Side-chain replacements in a minibinder against a COQ9 C-terminal domain-containing protein

The target was a COQ9 C-terminal domain-containing protein from Alphaproteobacteria.

Target sequence: MKDQITTLRDQILLATLPHVEDSGWTWGIVEKAAAECKAQDEMKSGIFPNGIVDVVAHFSDYADRKMMEKLAKLPTDTLRSKDKVRLAILSRNEILENNKGAVKAAMAFWTIPSHVIQGQRVLWRTSDCIWNWAGDTATDYNRQTKRALLSSILMGTNMVWIGDESEENIITQAFLDRRLENVMEFGRTIGTIKKIVPNLFRQANQRK

Starting minibinder sequence: SSEKQIKQYEKLEMLFEKFFMKLKKVLKQFLKEVKSSDSSSPEQVKKELGKLGDKLMKIIKQYPKSLRYFLVYFKSSSK

Co-folded model of the target and the binder:
Amino acid sequence: MKDQITTLRDQILLATLPHVEDSGWTWGIVEKAAAECKAQDEMKSGIFPNGIVDVVAHFSDYADRKMMEKLAKLPTDTLRSKDKVRLAILSRNEILENNKGAVKAAMAFWTIPSHVIQGQRVLWRTSDCIWNWAGDTATDYNRQTKRALLSSILMGTNMVWIGDESEENIITQAFLDRRLENVMEFGRTIGTIKKIVPNLFRQANQRK
Amino acid sequence: SSEKQIKQYEKLEMLFEKFFMKLKKVLKQFLKEVKSSDSSSPEQVKKELGKLGDKLMKIIKQYPKSLRYFLVYFKSSSK
């Protein structure tokens, strides 16, 4: 059941994507796309119960799933967590390379005030997916902080990537490398705090 | 157009460097207070780390909003 619903959502999404750059994310282009791929019955049955918001959210879920499929085929056993995060982000951009217009429109869609909270949840899910895959090895700051930092880096990196026309997206790679260095420096500072106040972590664990 | 893209990139670089510098300042202030305080009790140290975590999360949660405003500007300039 879940796999069948996901398959139908993917079919409608993929038929929608060619229309997004010119029209934006609208329910009308989704209905047109569903008709083109003969999925009108699925639309009537409520496959996207919250309308266009669900479709734009599914676009992110699709990208995350294709990213994970791509990562599963790569030799990553010897990579540090920073390099795994880097590879995940760049792989996700590769999945989306032919749909930069749709990504730009999705980012703008999430700036609409009524959609901001859902857009933050969607971005958080991608960050959670990447950290869980990377093995979230302790950098001494909490799980929530790591996801929030990565969410901001994902947003900024995608803004650079959308306009990147360089060979191999080298401009995007350079931006991402600087941001990941920022995160590593932050993590080293947290590590210094742990060395100065070693009793805190023993007492905090025992009290909970 | 190319000048516009370079300006947008530079502004985004500046926003992220400012963001991480703000986080770094908060952590450095915490280290200074821990080194100079007599908060040796486990309960007091836990409270101070809780305050630090809350402060960091407030800064981090507010930053995506700032980037969203930049996205609105980016959208209109790409027309």
């Amino acid at each position: 059941m879940k796999d069948q619903i996901t398959t139908l959502r993917d079919q409608i999404l993929l038929a929608t994507l060619p229309h997004v750059e010119d029209s934006g994310w609208t329910w009308g282009i989704v209905e047109k796309a569903a008709a083109e791929c003969k999925a009108q019955d699925e639309m009537k049955s409520g496959i996207f119960p919250n309308g266009i918001v669900d479709v734009v959210a599914h676009f992110s879920d699709y990208a995350d799933r294709k990213m994970m499929e791509k990562l599963a085929k790569l030799p990553t056993d010897t990579l540090r967590s920073k390099d795994k995060v880097r590879l995940a982000i760049l792989s996700r951009n590769e999945i989306l390379e032919n749909n930069k217009g749709a990504v730009k429109a999705a980012m703008a869609f999430w700036t609409i005030p009524s959609h901001v909270i859902q857009g933050q949840r969607v971005l958080w899910r991608t960050s959670d997916c990447i950290w869980n895959w990377a093995g979230d090895t302790a950098t001494d700051y909490n799980r929530q902080t790591k996801r929030a930092l990565l969410s901001s880096i994902l947003m900024g990196t995608n803004m650079v990537w959308i306009g990147d026309e360089s060979e191999e997206n080298i401009i995007t790679q350079a931006f991402l490398d600087r941001r990941l260095e920022n995160v590593m420096e932050f993590g080293r500072t947290i590590g210094t705090i742990k060395k100065i106040v070693p009793n805190l972590f023993r007492q905090a664990n025992q009290r909970k | 157009s190319s000048e516009k893209q370079i300006k947008q990139y530079e502004k985004l670089e500046m926003l992220f460097e400012k963001f991480f510098m703000k986080l770094k300042k908060v952590l450095k202030q915490f280290l200074k207070e821990v080194k100079s305080s007599d908060s040796s009790s486990p309960e007091q140290v836990k409270k101070e780390l809780g305050k630090l975590g809350d402060k960091l999360m407030k800064i981090i949660k507010q930053y995506p909003k700032s980037l969203r405003y930049f996205l609105v500007y980016f959208k209109s300039s790409s027309k």

Every structure and binding change described here came from a computer prediction, and none was measured.

Round 1. Replacing binder Leu12 with Glu, Phe16 with Met and Phe70 with Trp left predicted affinity about the same. In helix 1, Glu12 stayed against target Met159 and Phe175 and traded Gly156 for Val160, while Met16 no longer reached target Ser152 or Gly156. In helix 2, Trp70 lost its hold on target Met159. A new hydrogen bond from binder Gln5 to target Glu165 may have offset some of these losses. The starting design remained the baseline.

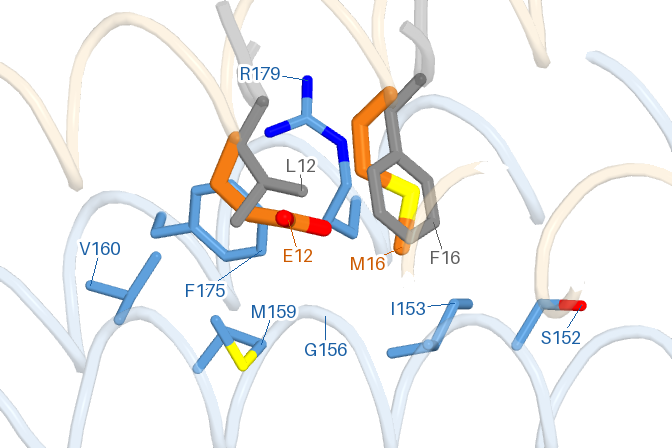
Phe16 to Met and Leu12 to Glu near target Gly156, Met159 and Phe175, with old side chains in gray, new ones in orange and target residues in blue. In every panel, a dashed line is a polar contact in that particular model; the description keeps to bonds found in a majority of the models.

Round 2. The combination of Leu27 to Tyr, Met57 to Thr and Leu67 to Trp was predicted to weaken binding and was discarded. Both rings extended their reach, Tyr27 in helix 1 to target Ile193 and Trp67 in helix 2 to target Gly156 and Met159. The short Thr57, however, gave up the contacts that methionine had made with target Gln144 and Thr145. Either that loss or a poor fit of the bulkier rings could have been responsible.

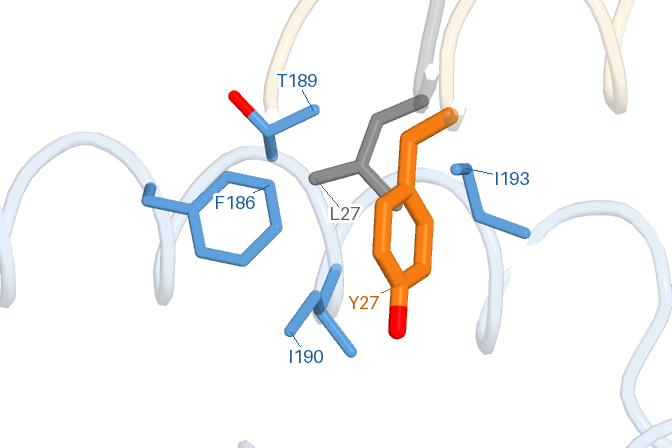
Leu27 to Tyr beside target Phe186, Thr189, Ile190 and Ile193.

Round 3. Lys75 to Tyr, near the end of binder helix 2, made no appreciable difference to predicted binding. The lysine had rested against target Ala108, whereas the tyrosine lay against target Lys104. Elsewhere, binder Tyr9 switched its hydrogen bonding from target Arg178 to the backbone of Val160 and Gly163. These looked like even exchanges, and the baseline was unchanged.

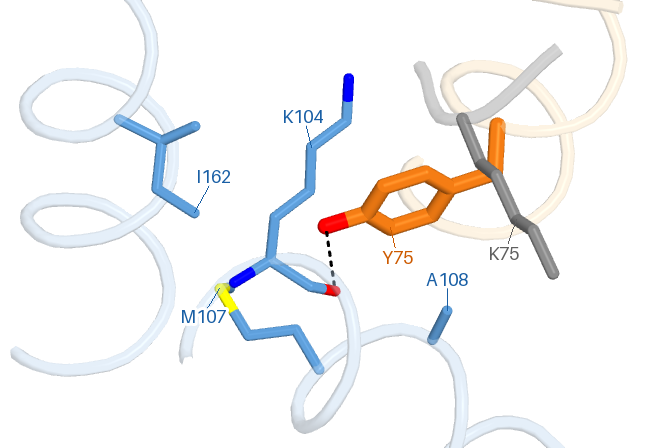
Lys75 to Tyr with target Lys104, Met107, Ala108 and Ile162.

Round 4. Glu17 to Trp, Pro42 to Glu and Lys75 to Tyr were together neither favored nor disfavored by the calculation. Trp17, in helix 1, gave up a salt bridge to target Arg179 and found no lasting partner. In helix 2, Glu42 met target Phe201, where proline had only grazed Gln203, and Tyr75 lay against target Lys104 and Met159. The salt bridge was apparently either unimportant or compensated for. None of these replacements was kept.

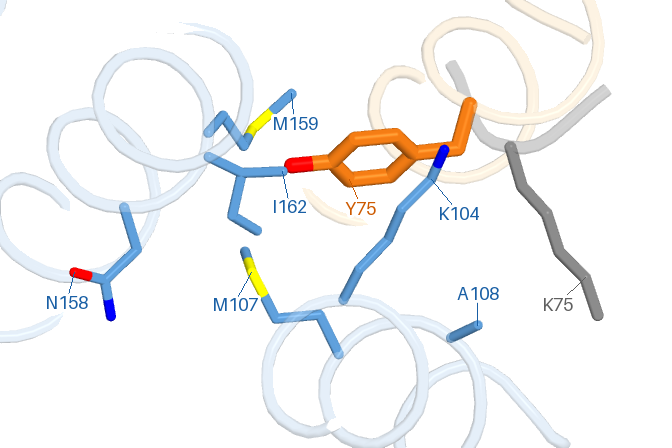
Lys75 to Tyr among target Lys104, Ala108, Met159 and Ile162.

Round 5. With Leu27 to Phe, Leu31 to Val and Lys46 to Thr, the design was expected to be a weaker binder and was set aside. Phe27 gained target Ile193, but the smaller Val31, a helical turn away, lost it. Position 46 stayed at the fringe of the interface. Binder Leu56 and Ile60 also came away from target Phe186 and Leu149, respectively. As in round 2, a ring at position 27 may have disturbed nearby packing, though neither round tested it alone.

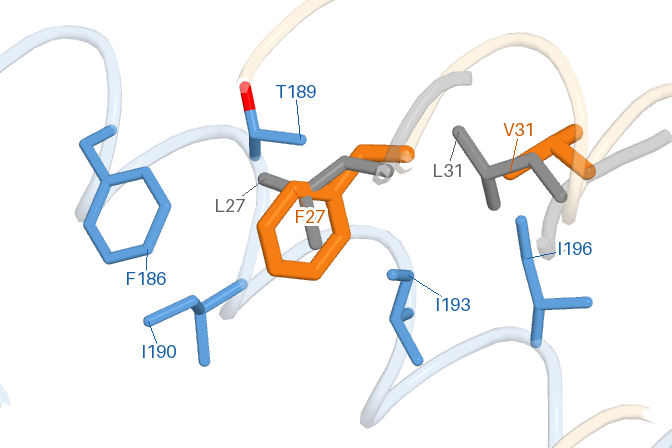
Leu27 to Phe and Leu31 to Val alongside target Phe186, Ile190, Ile193 and Ile196.

Round 6. Predicted affinity held steady with Val45 to Leu in binder helix 2. The longer side chain kept its contact with target Leu200 and added Val197, while binder Ile60 slipped off target Thr145. Leucine suited this nonpolar patch about as well as valine, so the extra contact did not change the baseline.

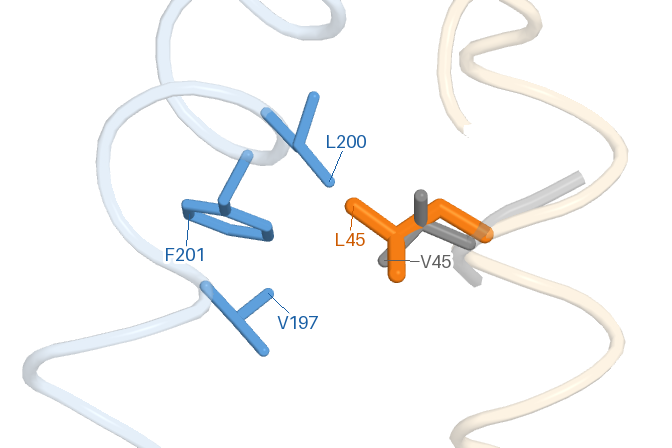
Val45 to Leu next to target Val197, Leu200 and Phe201.

Round 7. Leu71 to Phe, in binder helix 2, was predicted to strengthen binding. Leucine had touched target Thr111, Met155 and Met159. Phenylalanine kept Met159 and otherwise settled against target Met107 and Ala108, and binder Lys24 also came into contact with target Glu185. Flexible methionine side chains often fit well around aromatic rings, so the broader ring plausibly filled the space between these target helices better. Because the replacement was made alone, the gain could be assigned to it, and this design became the baseline.

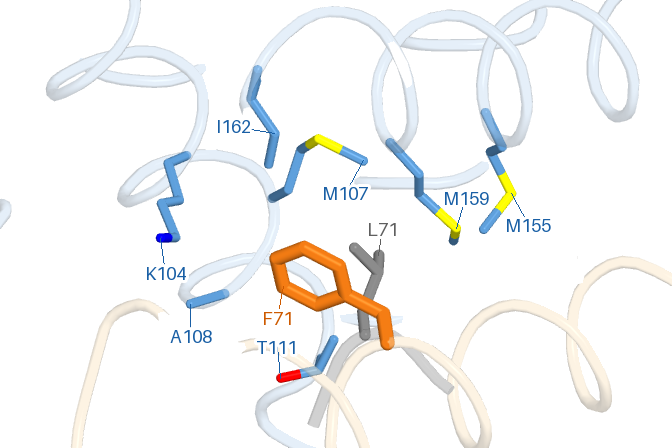
Leu71 to Phe amid target Met107, Ala108, Thr111, Met155 and Met159.

Round 8. Glu17 to Trp, tried alone on the Phe71 baseline, left predicted binding essentially unchanged. The salt bridge with target Arg179 vanished again, and the indole made no consistent contact in its place. Exposed salt bridges often contribute little because water competes for both charges, and binder Glu13 also paired with target Arg179. Either could explain the tolerance. Glu17 was retained.

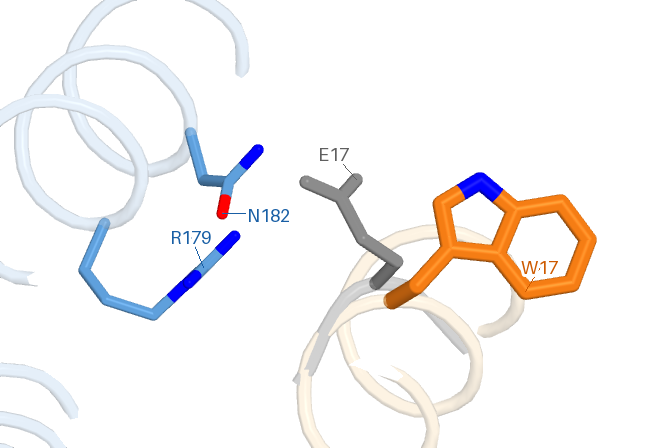
Glu17 to Trp near target Arg179 and Asn182.

Round 9. The calculation was indifferent to Tyr9 to Leu, Phe19 to Ala and Leu49 to Met in combination. In helix 1, Leu9 held on to target Val160 and Phe175 but lost Ile171 and the hydrogen bond to Arg178, and Ala19 no longer reached target Leu149. In helix 2, Met49 made fuller contact with target Ile193, and binder Asp38 gained a salt bridge to target Arg207. Gains and losses may have cancelled, and the baseline stood.

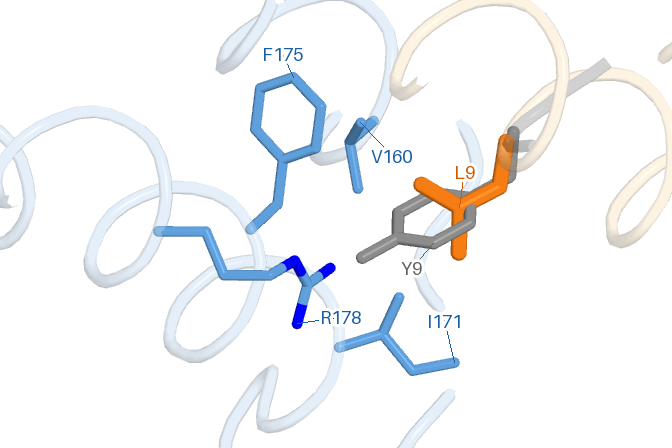
Tyr9 to Leu with target Val160, Ile171, Phe175 and Arg178.

Round 10. Leu27 to Met gave about the same predicted affinity as the baseline and was not adopted in this round. Methionine lay against target Phe186, Thr189 and Ile190, just as leucine had. One nonpolar side chain of similar volume appeared to stand in for the other on this largely hydrophobic helix face.

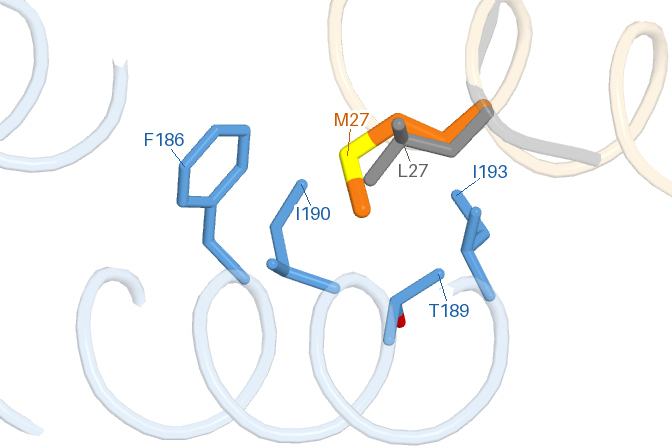
Leu27 to Met beside target Phe186, Thr189, Ile190 and Ile193.

Round 11. Val45 to Ile had no clear effect on predicted binding. In the current baseline, valine sat against target Val197, while isoleucine met Phe201 instead and binder Leu49 took over the Val197 contact. Together with round 6, this suggested that position 45 accepted branched hydrophobic side chains interchangeably. Valine stayed.

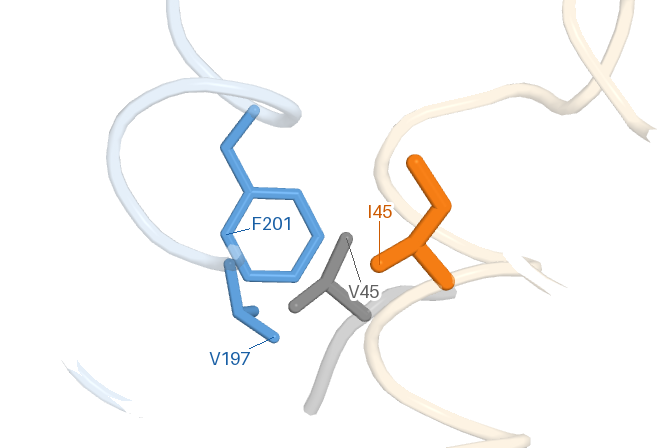
Val45 to Ile near target Val197 and Phe201.

Round 12. Shortening a helix 2 side chain, Leu49 to Val, was neutral in the calculation. Leucine had only brushed target Ile193, and valine made similarly faint contact with target Val197. There seemed to be little packing to lose at this position, and the replacement was not kept.

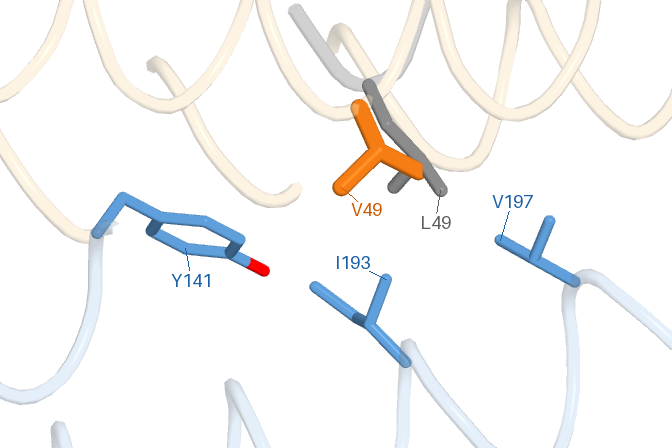
Leu49 to Val with target Tyr141, Ile193 and Val197.

Round 13. After Ser77 to Pro, at the end of binder helix 2, predicted affinity was much as before. The serine's glancing contact with target Lys104 disappeared, and binder Arg68 came off target Thr111. Proline usually disrupts a helix, but so close to the C terminus there was probably little structure to disturb. The baseline kept its serine.

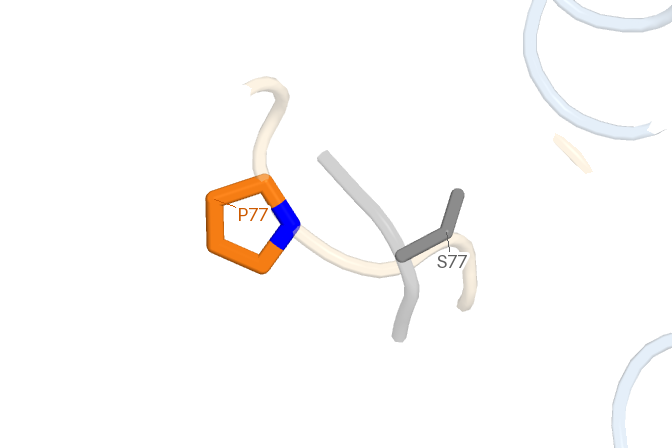
Ser77 to Pro, with the old binder laid onto the new pose and no target residue near enough to draw.

Round 14. Leu23 to Lys, Lys75 to Ile and Ser77 to Ala together gave a far lower predicted affinity and were rejected. The binder shifted on the target. Ile75 met target Thr111 and Met155, and Ala77 skimmed Met159, but binder Leu12, Leu56 and Met57 lost target Gly156, Phe186 and Gln144, respectively. Lys23, in helix 1, still lay against target Phe186, placing a charge where leucine had offered a nonpolar surface. The cost of burying that charge was a likely cause, although the other replacements could not be ruled out.

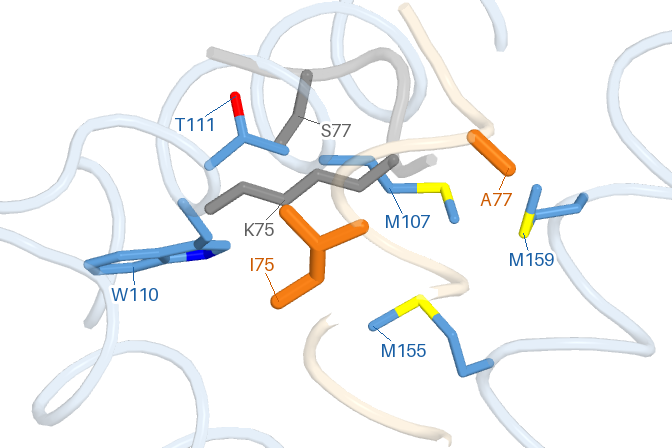
Lys75 to Ile and Ser77 to Ala near target Thr111, Met155 and Met159, with the old binder laid onto the new pose.

Round 15. Ser1 to Met, Gln8 to Leu and Leu27 to Met were jointly favored by the calculation, and all were carried into the new baseline. At the N terminus, Met1 reached target Ile171, where serine had had no stable partner. Position 8 made no lasting target contact before or after, and Met27 added target Ile193. Binder Gln5 and Tyr9 formed hydrogen bonds to the backbone of target Gly163 and Val160, with Tyr9 leaving Phe175 and Arg178. Since Met27 alone had been neutral, the gain probably needed Met1's packing, Leu8's helix-forming tendency or both, but their shares could not be separated.

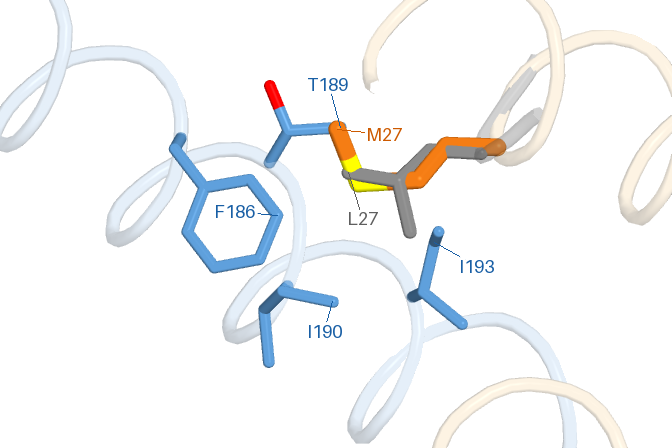
Leu27 to Met against target Phe186, Thr189, Ile190 and Ile193.

Round 16. Leu67 to Gln, in binder helix 2, was disfavored by the calculation. Leucine had nestled against target Ser152 and Met155. Glutamine kept Met155 and hydrogen bonded to the backbone of target Ser152 and Gly156, while binder Gln5 and Tyr9 lost their bonds to the target backbone and Leu12 left target Gly156. The new bonds probably did not repay the cost of stripping water from an amide in nonpolar surroundings. Leu67 was retained.

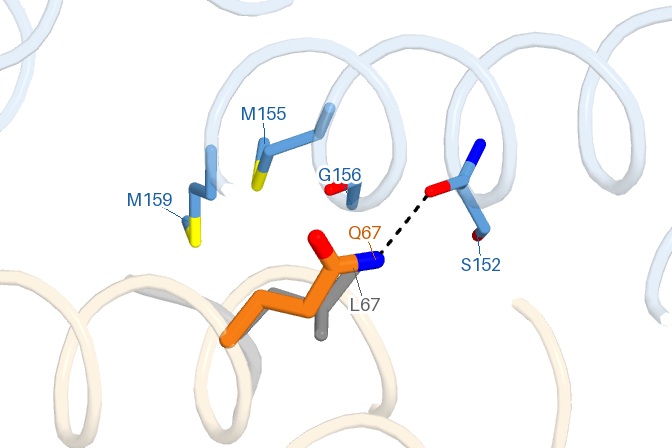
Leu67 to Gln with target Ser152, Met155, Gly156 and Met159.

The best design overall came from round 15 and carried Ser1 to Met, Gln8 to Leu, Leu27 to Met and Leu71 to Phe. It was expected to be a much stronger binder than the starting design, and its interface was modelled with confidence.

Final sequence: MSEKQIKLYEKLEMLFEKFFMKLKKVMKQFLKEVKSSDSSSPEQVKKELGKLGDKLMKIIKQYPKSLRYFFVYFKSSSK

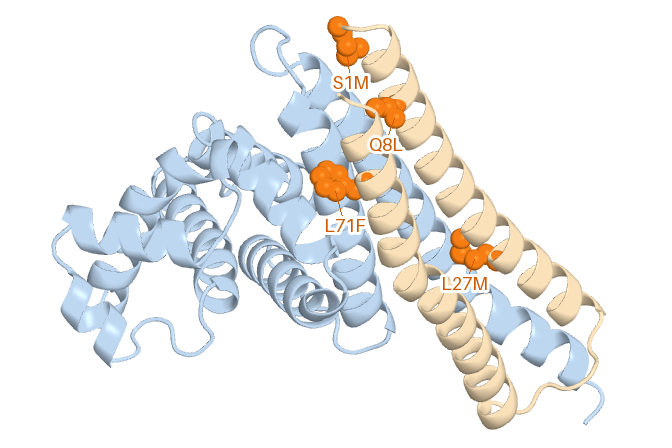
The whole final complex, with the target in pale blue, the binder in pale orange and side chains that differ from the start as orange spheres.

For this target, the predictions favored a mostly hydrophobic face spread over both binder helices. Binder Leu12, Phe16 and Phe20 covered the surface around target Leu149, Gly156 and Phe175, while Leu23, Met27 and Phe30 followed the target helix from Phe186 to Val197. On binder helix 2, Met57 and Ile60 lay along target Gln144 to Leu149. The clearest preferences were for phenylalanine over leucine at binder position 71, between target Met107 and Met159, and for leucine over glutamine at 67, beside target Met155. Binder Met1, Leu8 and Met27 were favored as a group.

Binder Glu13 and Glu17 complemented target Arg178 and Arg179, although Glu17 could be replaced without predicted cost, as could positions 45, 49, 75 and 77 in the single replacements tried. The predictions argued against a polar side chain at 67 and, less certainly because other replacements came with them, against a charge at 23, a ring at 27 or a short side chain at 57. Extra contacts or hydrogen bonds alone did not reliably raise predicted affinity, and the calculation appeared to favor nonpolar side chains shaped to fit their patch of the target.